# Fitting a nanobody to the strands of ribosome hibernation promoting factor

This site on ribosome hibernation promoting factor from Bacteroidales poses a problem of mixed chemistry. Its strands and adjoining loops place greasy side chains beside glutamines, acids and lysines. A binder has to cover the nonpolar patches while giving the polar groups partners to replace the water they lose.

Target sequence: MELTIQSVNFDATEQLKAFAEKKVKKLERFSDDIIQAEVILKVIKPDAASNKDAAVKLLLKHGEAYANKKADTFEEAIDLCTMAIEKQIMKTKSKKERQTTKN

Starting nanobody: EVQLVESGGGLVQPGGSLRLSCAASGVTSSNNLMGWFRQAPGKGREFVATHPNFGGRYRTNYADSVKGRFTISRDNAGNSVYLQMNSLRAEDTAVYYCLFWEFATPSNPISYTYWGQGTQVTVSS

Predicted starting complex, target first:
């Protein structure tokens, strides 16, 4: 899986980049079909609660997955994204297993 | 806004060759990925090949079923992608869709994915 990480309007630490990479790469436990991932980290409004925004987009051999989450920390937002994407991967897997009965 | 124009599909005999083209206009970022997916009748859309336009040595990727027969390439500006399809087989019959994924940058923080309208490839005796 190829992975890109983009930080917008702030400088992401090496620790944050490593956290994002580790979390997103763990999605490979649920699918061998991930071609490319993009992680976008941005600070929204400084005066807003939960102003750390993370978006994760995956391109898979048979589809796409996407989540965009806000939290008090980037680490939490990334965790929320990977949890949501895991559900999308598992839903696609269930649909493939049932393809003999319906579209 | 990116617009994609696909061409090069057609009817060809087994063992033949075709070259697909996809031109992207309205591109605002050099950080992008182009590629091809295909959809055979009654099946889901499946990966064929990808070609990113950013650093690294192993940027092209191919489906196992086409590896060694298909070659993905891009023009010098990186706004067009090509798929050279050699040694075509009946199982390659599908609508081929161009993919354009525009990655976010600091100055343009939104990532977009675009799909072409598709071009039909038919491999038949």
């Amino acid at each position: 899986m190829e992975l890109t990480i983009q930080s917008v309007n702030f400088d992401a630490t090496e620790q944050l980049k490593a956290f994002a990479e580790k979390k997103v790469k763990k999605l490979e436990r649920f699918s061998d079909d991930i071609i490319q991932a993009e992680v976008i980290l941005k600070v929204i409004k400084p005066d807003a609660a939960s102003n750390k925004d993370a978006a994760v987009k995956l391109l898979l051999k048979h589809g796409e997955a996407y989540a965009n989450k806000k939290a008090d920390t980037f680490e939490e937002a990334i965790d929320l994204c990977t949890m949501a994407i895991e559900k999308q991967i598992m839903k696609t897997k269930s649909k493939k297993e049932r393809q003999t009965t319906k579209n | 806004e990116v617009q994609l124009v696909e061409s090069g599909g057609g009817l060809v005999q087994p063992g033949g060759s075709l070259r697909l083209s996809c031109a992207a206009s309205g591109v605002t970022s050099s950080n992008n990925l182009m590629g091809w997916f295909r959809q055979a009748p009654g099946k889901g859309r499946e990966f064929v090949a990808t070609h990113p336009n950013f650093g690294g040595r192993y940027r092209t990727n191919y489906a196992d079923s086409v590896k060694g027969r298909f070659t993905i390439s891009r023009d010098n500006a990186g706004n067009s992608v090509y798929l050279q399809m050699n040694s075509l087989r009946a199982e390659d019959t599908a609508v081929y869709y161009c993919l354009f994924w525009e990655f976010a940058t600091p100055s343009n923080p939104i990532s977009y994915t675009y799909w072409g309208q598709g071009t039909q490839v038919t491999v038949s005796s």

Every structure and every effect on binding described here comes from computation, not experiment. Each step makes replacements in the parent sequence, the best design so far. Replaced positions always belong to the nanobody, numbered sequentially along its chain rather than by an antibody scheme.

## Step 1: Positions 99 and 106

With L to M at position 99 and P to I at position 106, the variant is predicted to be a weaker binder than the parent sequence, which stays.

Both positions lie in CDR3, the third binding loop. L99 rests against target L59, which methionine only grazes. P106 sits against target Q6, whereas isoleucine merely brushes the stretch from Q6 to N9. The new side chains are still hydrophobic, so a looser fit at either position may be the cause.

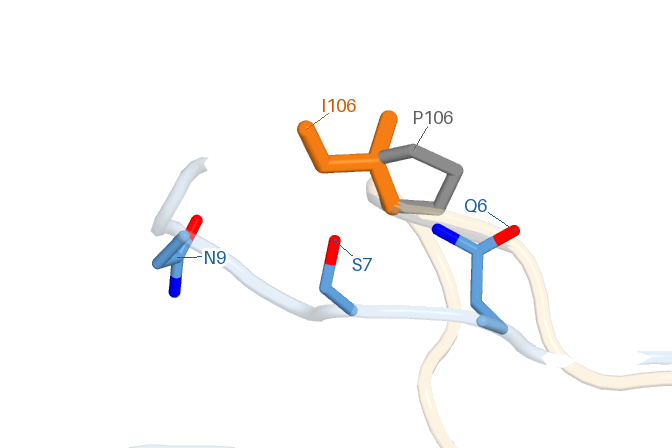
P to I at position 106 near target Q6, S7 and N9, with the old side chain gray, the new one orange and target residues blue. The close-ups each come from a single predicted structure, whose polar contacts are dashed; only those that persist from model to model count as bonds in the text.

## Step 2: Positions 33 and 101

For L to N at position 33 and W to R at position 101, the prediction reads: probably a far worse binder. Neither is kept.

L33 in CDR1 leans on target Q36. W101 in CDR3 spreads over target Q36, A37, E38, K57, L58 and L59, and hydrogen-bonds to E38. The variant cannot be placed reliably, so its contacts are unknown. Arginine could in principle pair with an acid, but it lacks tryptophan's broad nonpolar face.

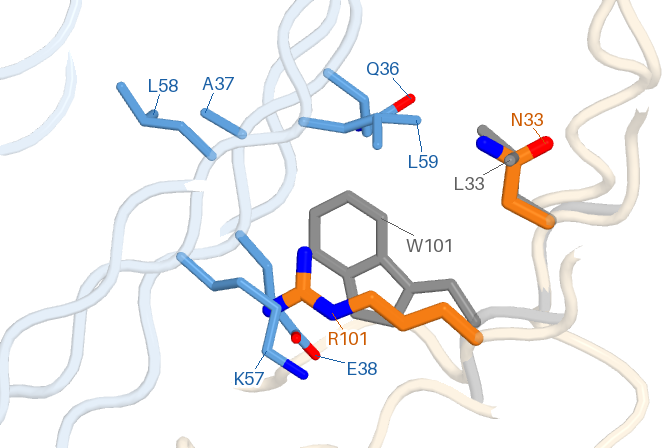
W to R at position 101 and L to N at position 33, overlaid on the parent's pose beside target Q36 to E38 and K57 to L59.

## Step 3: Positions 101 and 103

The computed outcome for W to R at position 101 and F to S at position 103, compared with the parent sequence, is a large loss. Both are dropped.

F103 in CDR3 joins W101 in covering target Q36 and E38. With both rings gone, no dependable binding arrangement emerges. Even polar side chains have carbon stems, and aromatic rings plausibly suit this patch by lying across them.

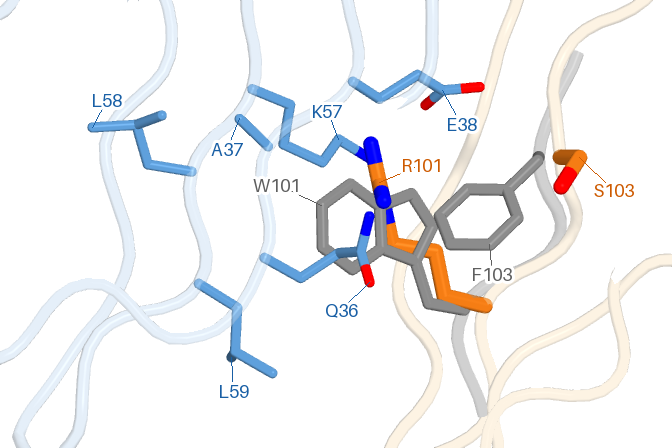
W to R at position 101 and F to S at position 103, overlaid on the parent's pose beside target Q36 to E38 and K57 to L59.

## Step 4: Positions 29 and 106

Against the parent sequence, S to N at position 29 with P to R at position 106 likely wins on predicted binding. Both carry forward.

Position 29 in CDR1 makes no lasting target contact before or after. Where proline simply rests on target Q6, R106 forms a hydrogen bond to Q6 involving backbone, pairs backbone to backbone with target N9, hydrogen-bonds to the backbone of F10 and makes a salt bridge with D11. Replacing proline frees a backbone NH, and arginine adds a long, positive side chain. This probably explains the gain, though the replacements are not tested separately.

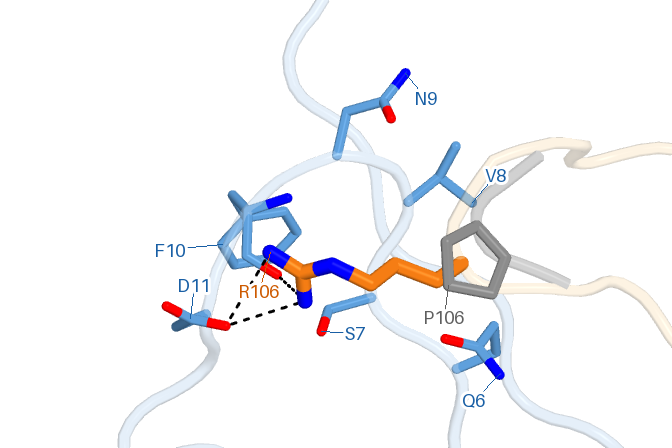
P to R at position 106 beside target Q6 through D11.

## Step 5: Positions 103 and 105

Given F to E at position 103 and T to L at position 105, binding is expected to be greatly diminished. The parent sequence stands.

In the parent, F103 lies against target T4, Q36 and E38, while nearby T105 only skims target Q6 and V8. The variant's placement is uncertain. Glutamate would remove a ring and put negative charge near target E38, making it the likelier cause.

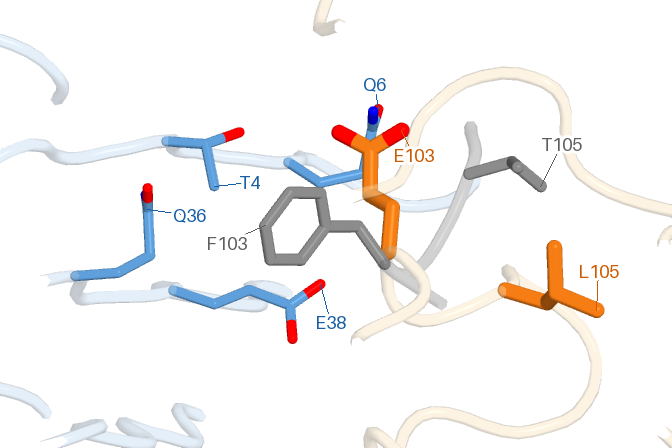
F to E at position 103 and T to L at position 105, overlaid on the parent's pose near target T4, Q6, Q36 and E38.

## Step 6: Positions 101 and 103

As a variant of the parent sequence, W to I at position 101 with F to G at position 103 is modelled as a much weaker binder and is discarded.

The rings over target Q36 and E38 disappear again, and no trustworthy complex results. Isoleucine is greasy but offers neither tryptophan's breadth nor its side-chain hydrogen bond, and glycine has no side chain to compensate.

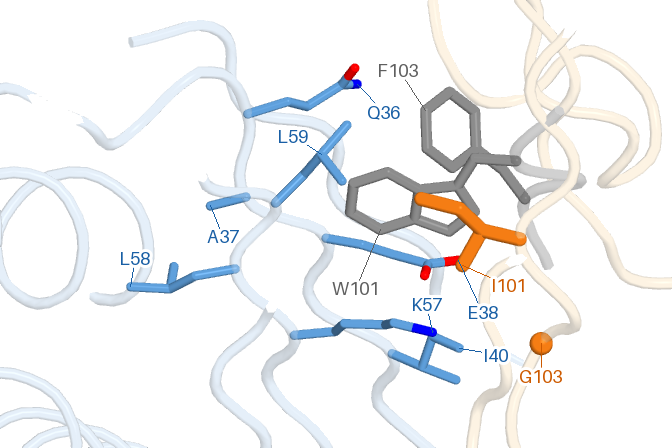
W to I at position 101 and F to G at position 103 near target Q36 to E38, I40 and K57 to L59.

## Step 7: Positions 99 and 106

The forecast for L to F at position 99 and R to A at position 106: probably a worse binder. The parent sequence is retained.

Phenylalanine keeps leucine's contact with target L59. Alanine gives up arginine's hydrogen bonds and its salt bridge to target D11, only brushing Q6, S7 and V8. Elsewhere, nanobody R59 stops packing against target E2. This supports a role for R106, although phenylalanine's bulk may also contribute.

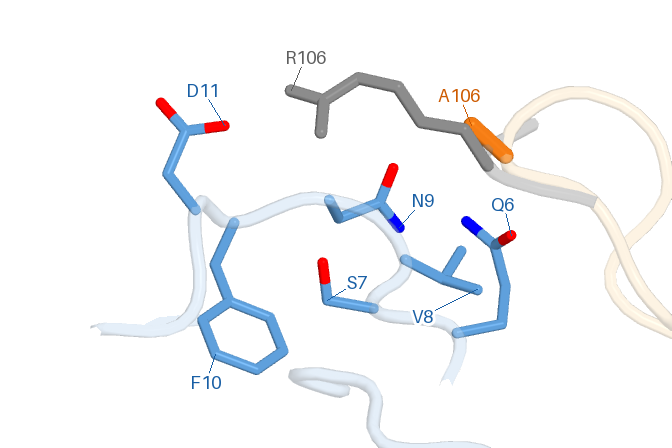
R to A at position 106 beside target Q6 through D11.

## Step 8: Positions 33 and 111

For L to R at position 33 and S to D at position 111, the predicted result relative to the parent sequence is a heavy loss, so neither stays.

L33 contacts target Q36, and S111 in CDR3 hydrogen-bonds to target E38. The variant has no reliable geometry to inspect. Aspartate would face that glutamate with a like charge, and arginine may fit leucine's space poorly.

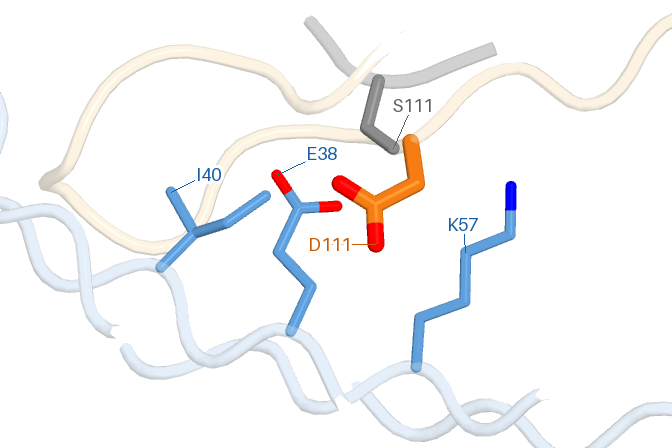
S to D at position 111, overlaid on the parent's pose near target E38, I40 and K57.

## Step 9: Positions 105 and 111

Against the parent sequence, T to F at position 105 with S to G at position 111 likely loses on computed binding, by a wide margin. Both are set aside.

F105 loses threonine's light touch on target Q6 and V8. G111 trades serine's bond to target E38 for a backbone hydrogen bond with K57. Nanobody F54, E102 and T113 gain contacts with target Q6, K57 and E64 respectively, but W101 loses its hold on target A37 and E38, including the hydrogen bond. The new contacts apparently cannot make up for those lost around E38.

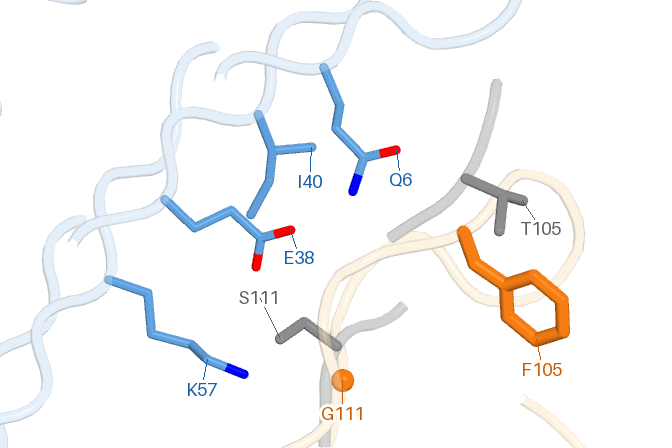
S to G at position 111 and T to F at position 105 near target Q6, E38, I40 and K57.

## Step 10: Positions 29 and 105

Given N to D at position 29 and T to S at position 105, expected binding is essentially unaltered, and the parent sequence remains.

Position 29 still has no stable target partner, and serine grazes target V8 where threonine grazes Q6 and V8. R106 gains packing against target V8 but loses its backbone pairing with N9. Either the replacements are tolerated or their effects cancel.

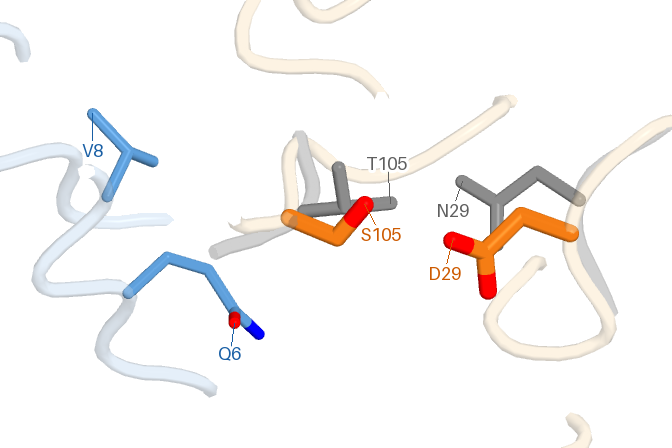
T to S at position 105 and N to D at position 29, with target Q6 and V8.

## Step 11: Positions 103 and 113

With F to R at position 103 and T to E at position 113, the variant is predicted to bind far more weakly than the parent sequence and is not kept.

F103 covers target T4, Q36 and E38, and T113 in CDR3 hydrogen-bonds to target K57. On paper, the new charges complement E38 and K57, yet no convincing complex forms. Salt bridges need suitable geometry to repay the cost of shedding water, and here they may not find it.

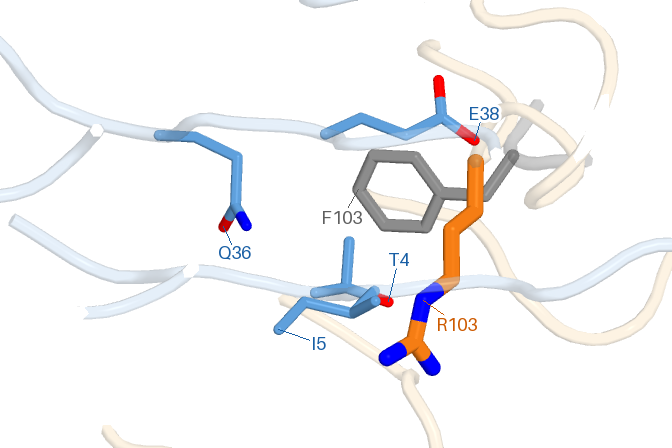
F to R at position 103, overlaid on the parent's pose near target T4, I5, Q36 and E38.

## Step 12: Positions 99 and 111

For L to Q at position 99 and S to P at position 111, the computed verdict is probably a much worse binder. The parent sequence holds.

Glutamine would put a polar amide where leucine meets target L59. Proline removes the hydroxyl that bonds to target E38 and constrains the loop. With the variant's position unresolved, either could be responsible.

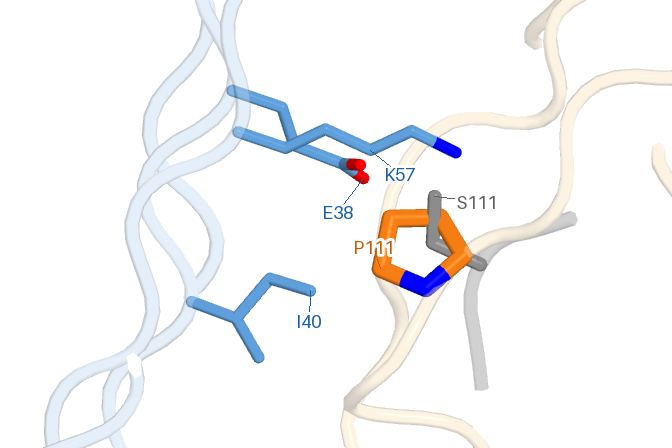
S to P at position 111, overlaid on the parent's pose near target E38, I40 and K57.

## Step 13: Positions 50 and 99

The modelled outcome for T to L at position 50 and L to N at position 99, set beside the parent sequence, is a large loss. Neither carries forward.

T50 in CDR2 sits against target I35, and L99 against target L59. The variant's contacts cannot be assigned. Leucine may crowd the first spot, while polar asparagine seems a poor partner at the second.

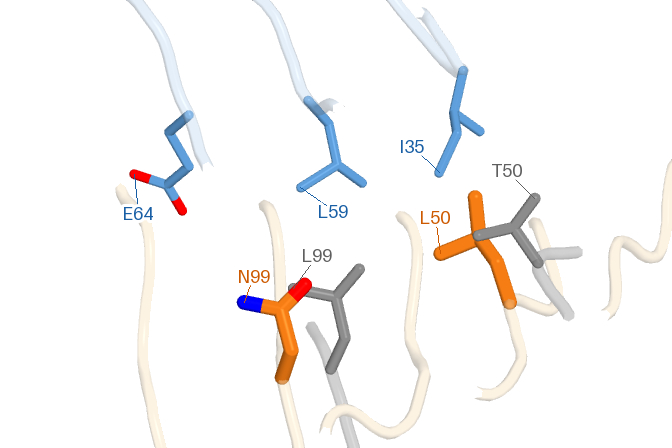
T to L at position 50 and L to N at position 99 near target I35, L59 and E64.

## Step 14: Positions 53 and 105

Against the parent sequence, N to I at position 53 with T to S at position 105 likely wins on predicted binding. The variant becomes the parent sequence.

Position 53 in CDR2 has no persistent target contact in either form, and S105 skims target Q6 and V8 as threonine does. The contacts do not explain the gain. The tie in step 10, which also includes S105, hints at I53 without isolating it.

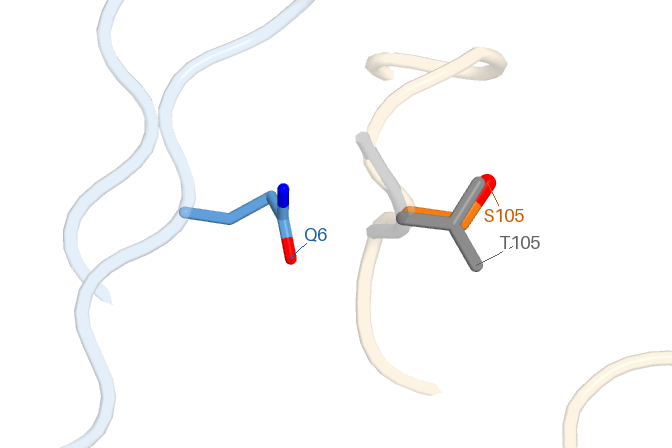
T to S at position 105 beside target Q6.

## Step 15: Positions 99 and 101

Given L to G at position 99 and W to T at position 101, binding is expected to be sharply diminished. Both are discarded.

L99 and W101 both meet target L59, and the tryptophan also covers Q36, A37, E38 and K57. The variant settles into no clear orientation, plausibly because such small residues leave this central patch uncovered.

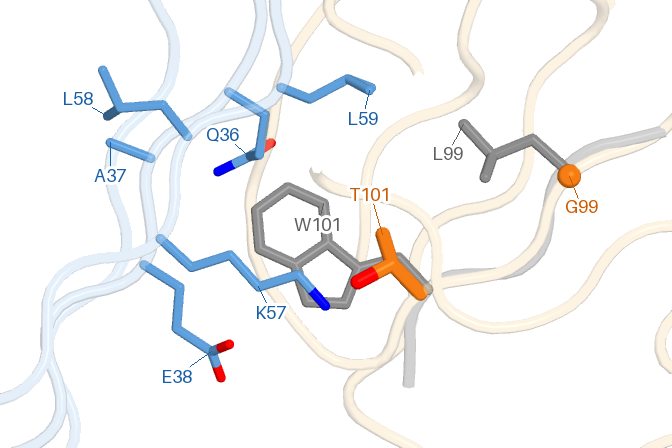
W to T at position 101 and L to G at position 99, overlaid on the parent's pose beside target Q36 to E38 and K57 to L59.

## Step 16: Positions 54 and 111

As a variant of the parent sequence, F to Y at position 54 with S to P at position 111 is predicted to be a weaker binder and is not adopted.

Either ring at position 54 in CDR2 rests on target T4. Proline nestles against target I40, K57 and Y66, and W101 and T113 add packing with target L58 and E64 respectively. However, serine's bond to target E38 is gone, as are the links from R106 to target F10 and D11. Extra packing seems not to repay these polar losses.

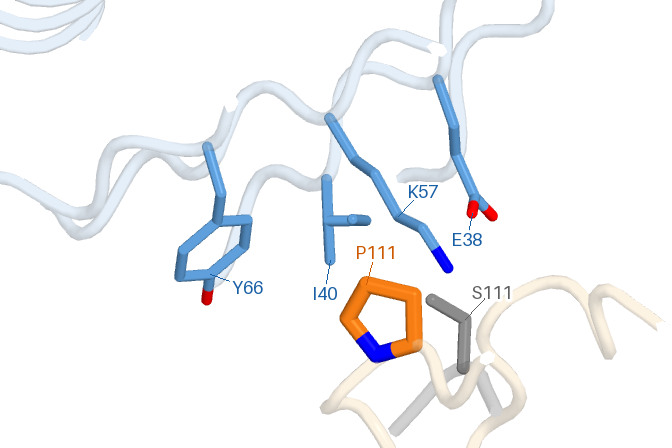
S to P at position 111 near target E38, I40, K57 and Y66.

## The resulting design

The best design comes from step 14 and is predicted to bind far better than the start. It carries S to N at position 29, N to I at position 53, T to S at position 105 and P to R at position 106.

Final sequence: EVQLVESGGGLVQPGGSLRLSCAASGVTNSNNLMGWFRQAPGKGREFVATHPIFGGRYRTNYADSVKGRFTISRDNAGNSVYLQMNSLRAEDTAVYYCLFWEFASRSNPISYTYWGQGTQVTVSS

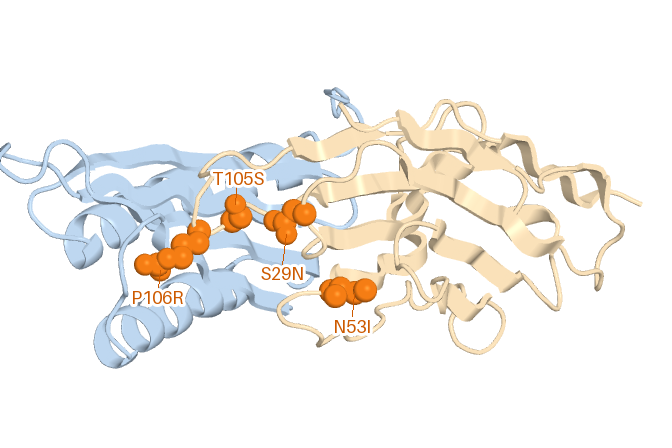
The final complex, with the target pale blue, the nanobody pale orange and side chains that differ from the start as orange spheres.

## What this target wants

Because the replacements come in pairs, preferences at single positions are inferences. The predictions favor an interface built on CDR3: aromatic W101 and F103 over target Q36 and E38, leucine at 99 against target L59, and small hydroxyl side chains at 111 and 113 for target E38 and K57. They also favor arginine at 106, reaching the target loop from N9 to D11.

Around this core, the best design keeps L33 on target Q36, F37 on target L59, F47 and T50 on target I35, F54 on target T4, and R59 paired with target E2. Positions 29, 53 and 105 have some room for change.

The predictions disfavor shrinking or charging the central rings, making position 99 polar, placing acids near target E38, and trading the polar bonds to target E38 and D11 for packing elsewhere.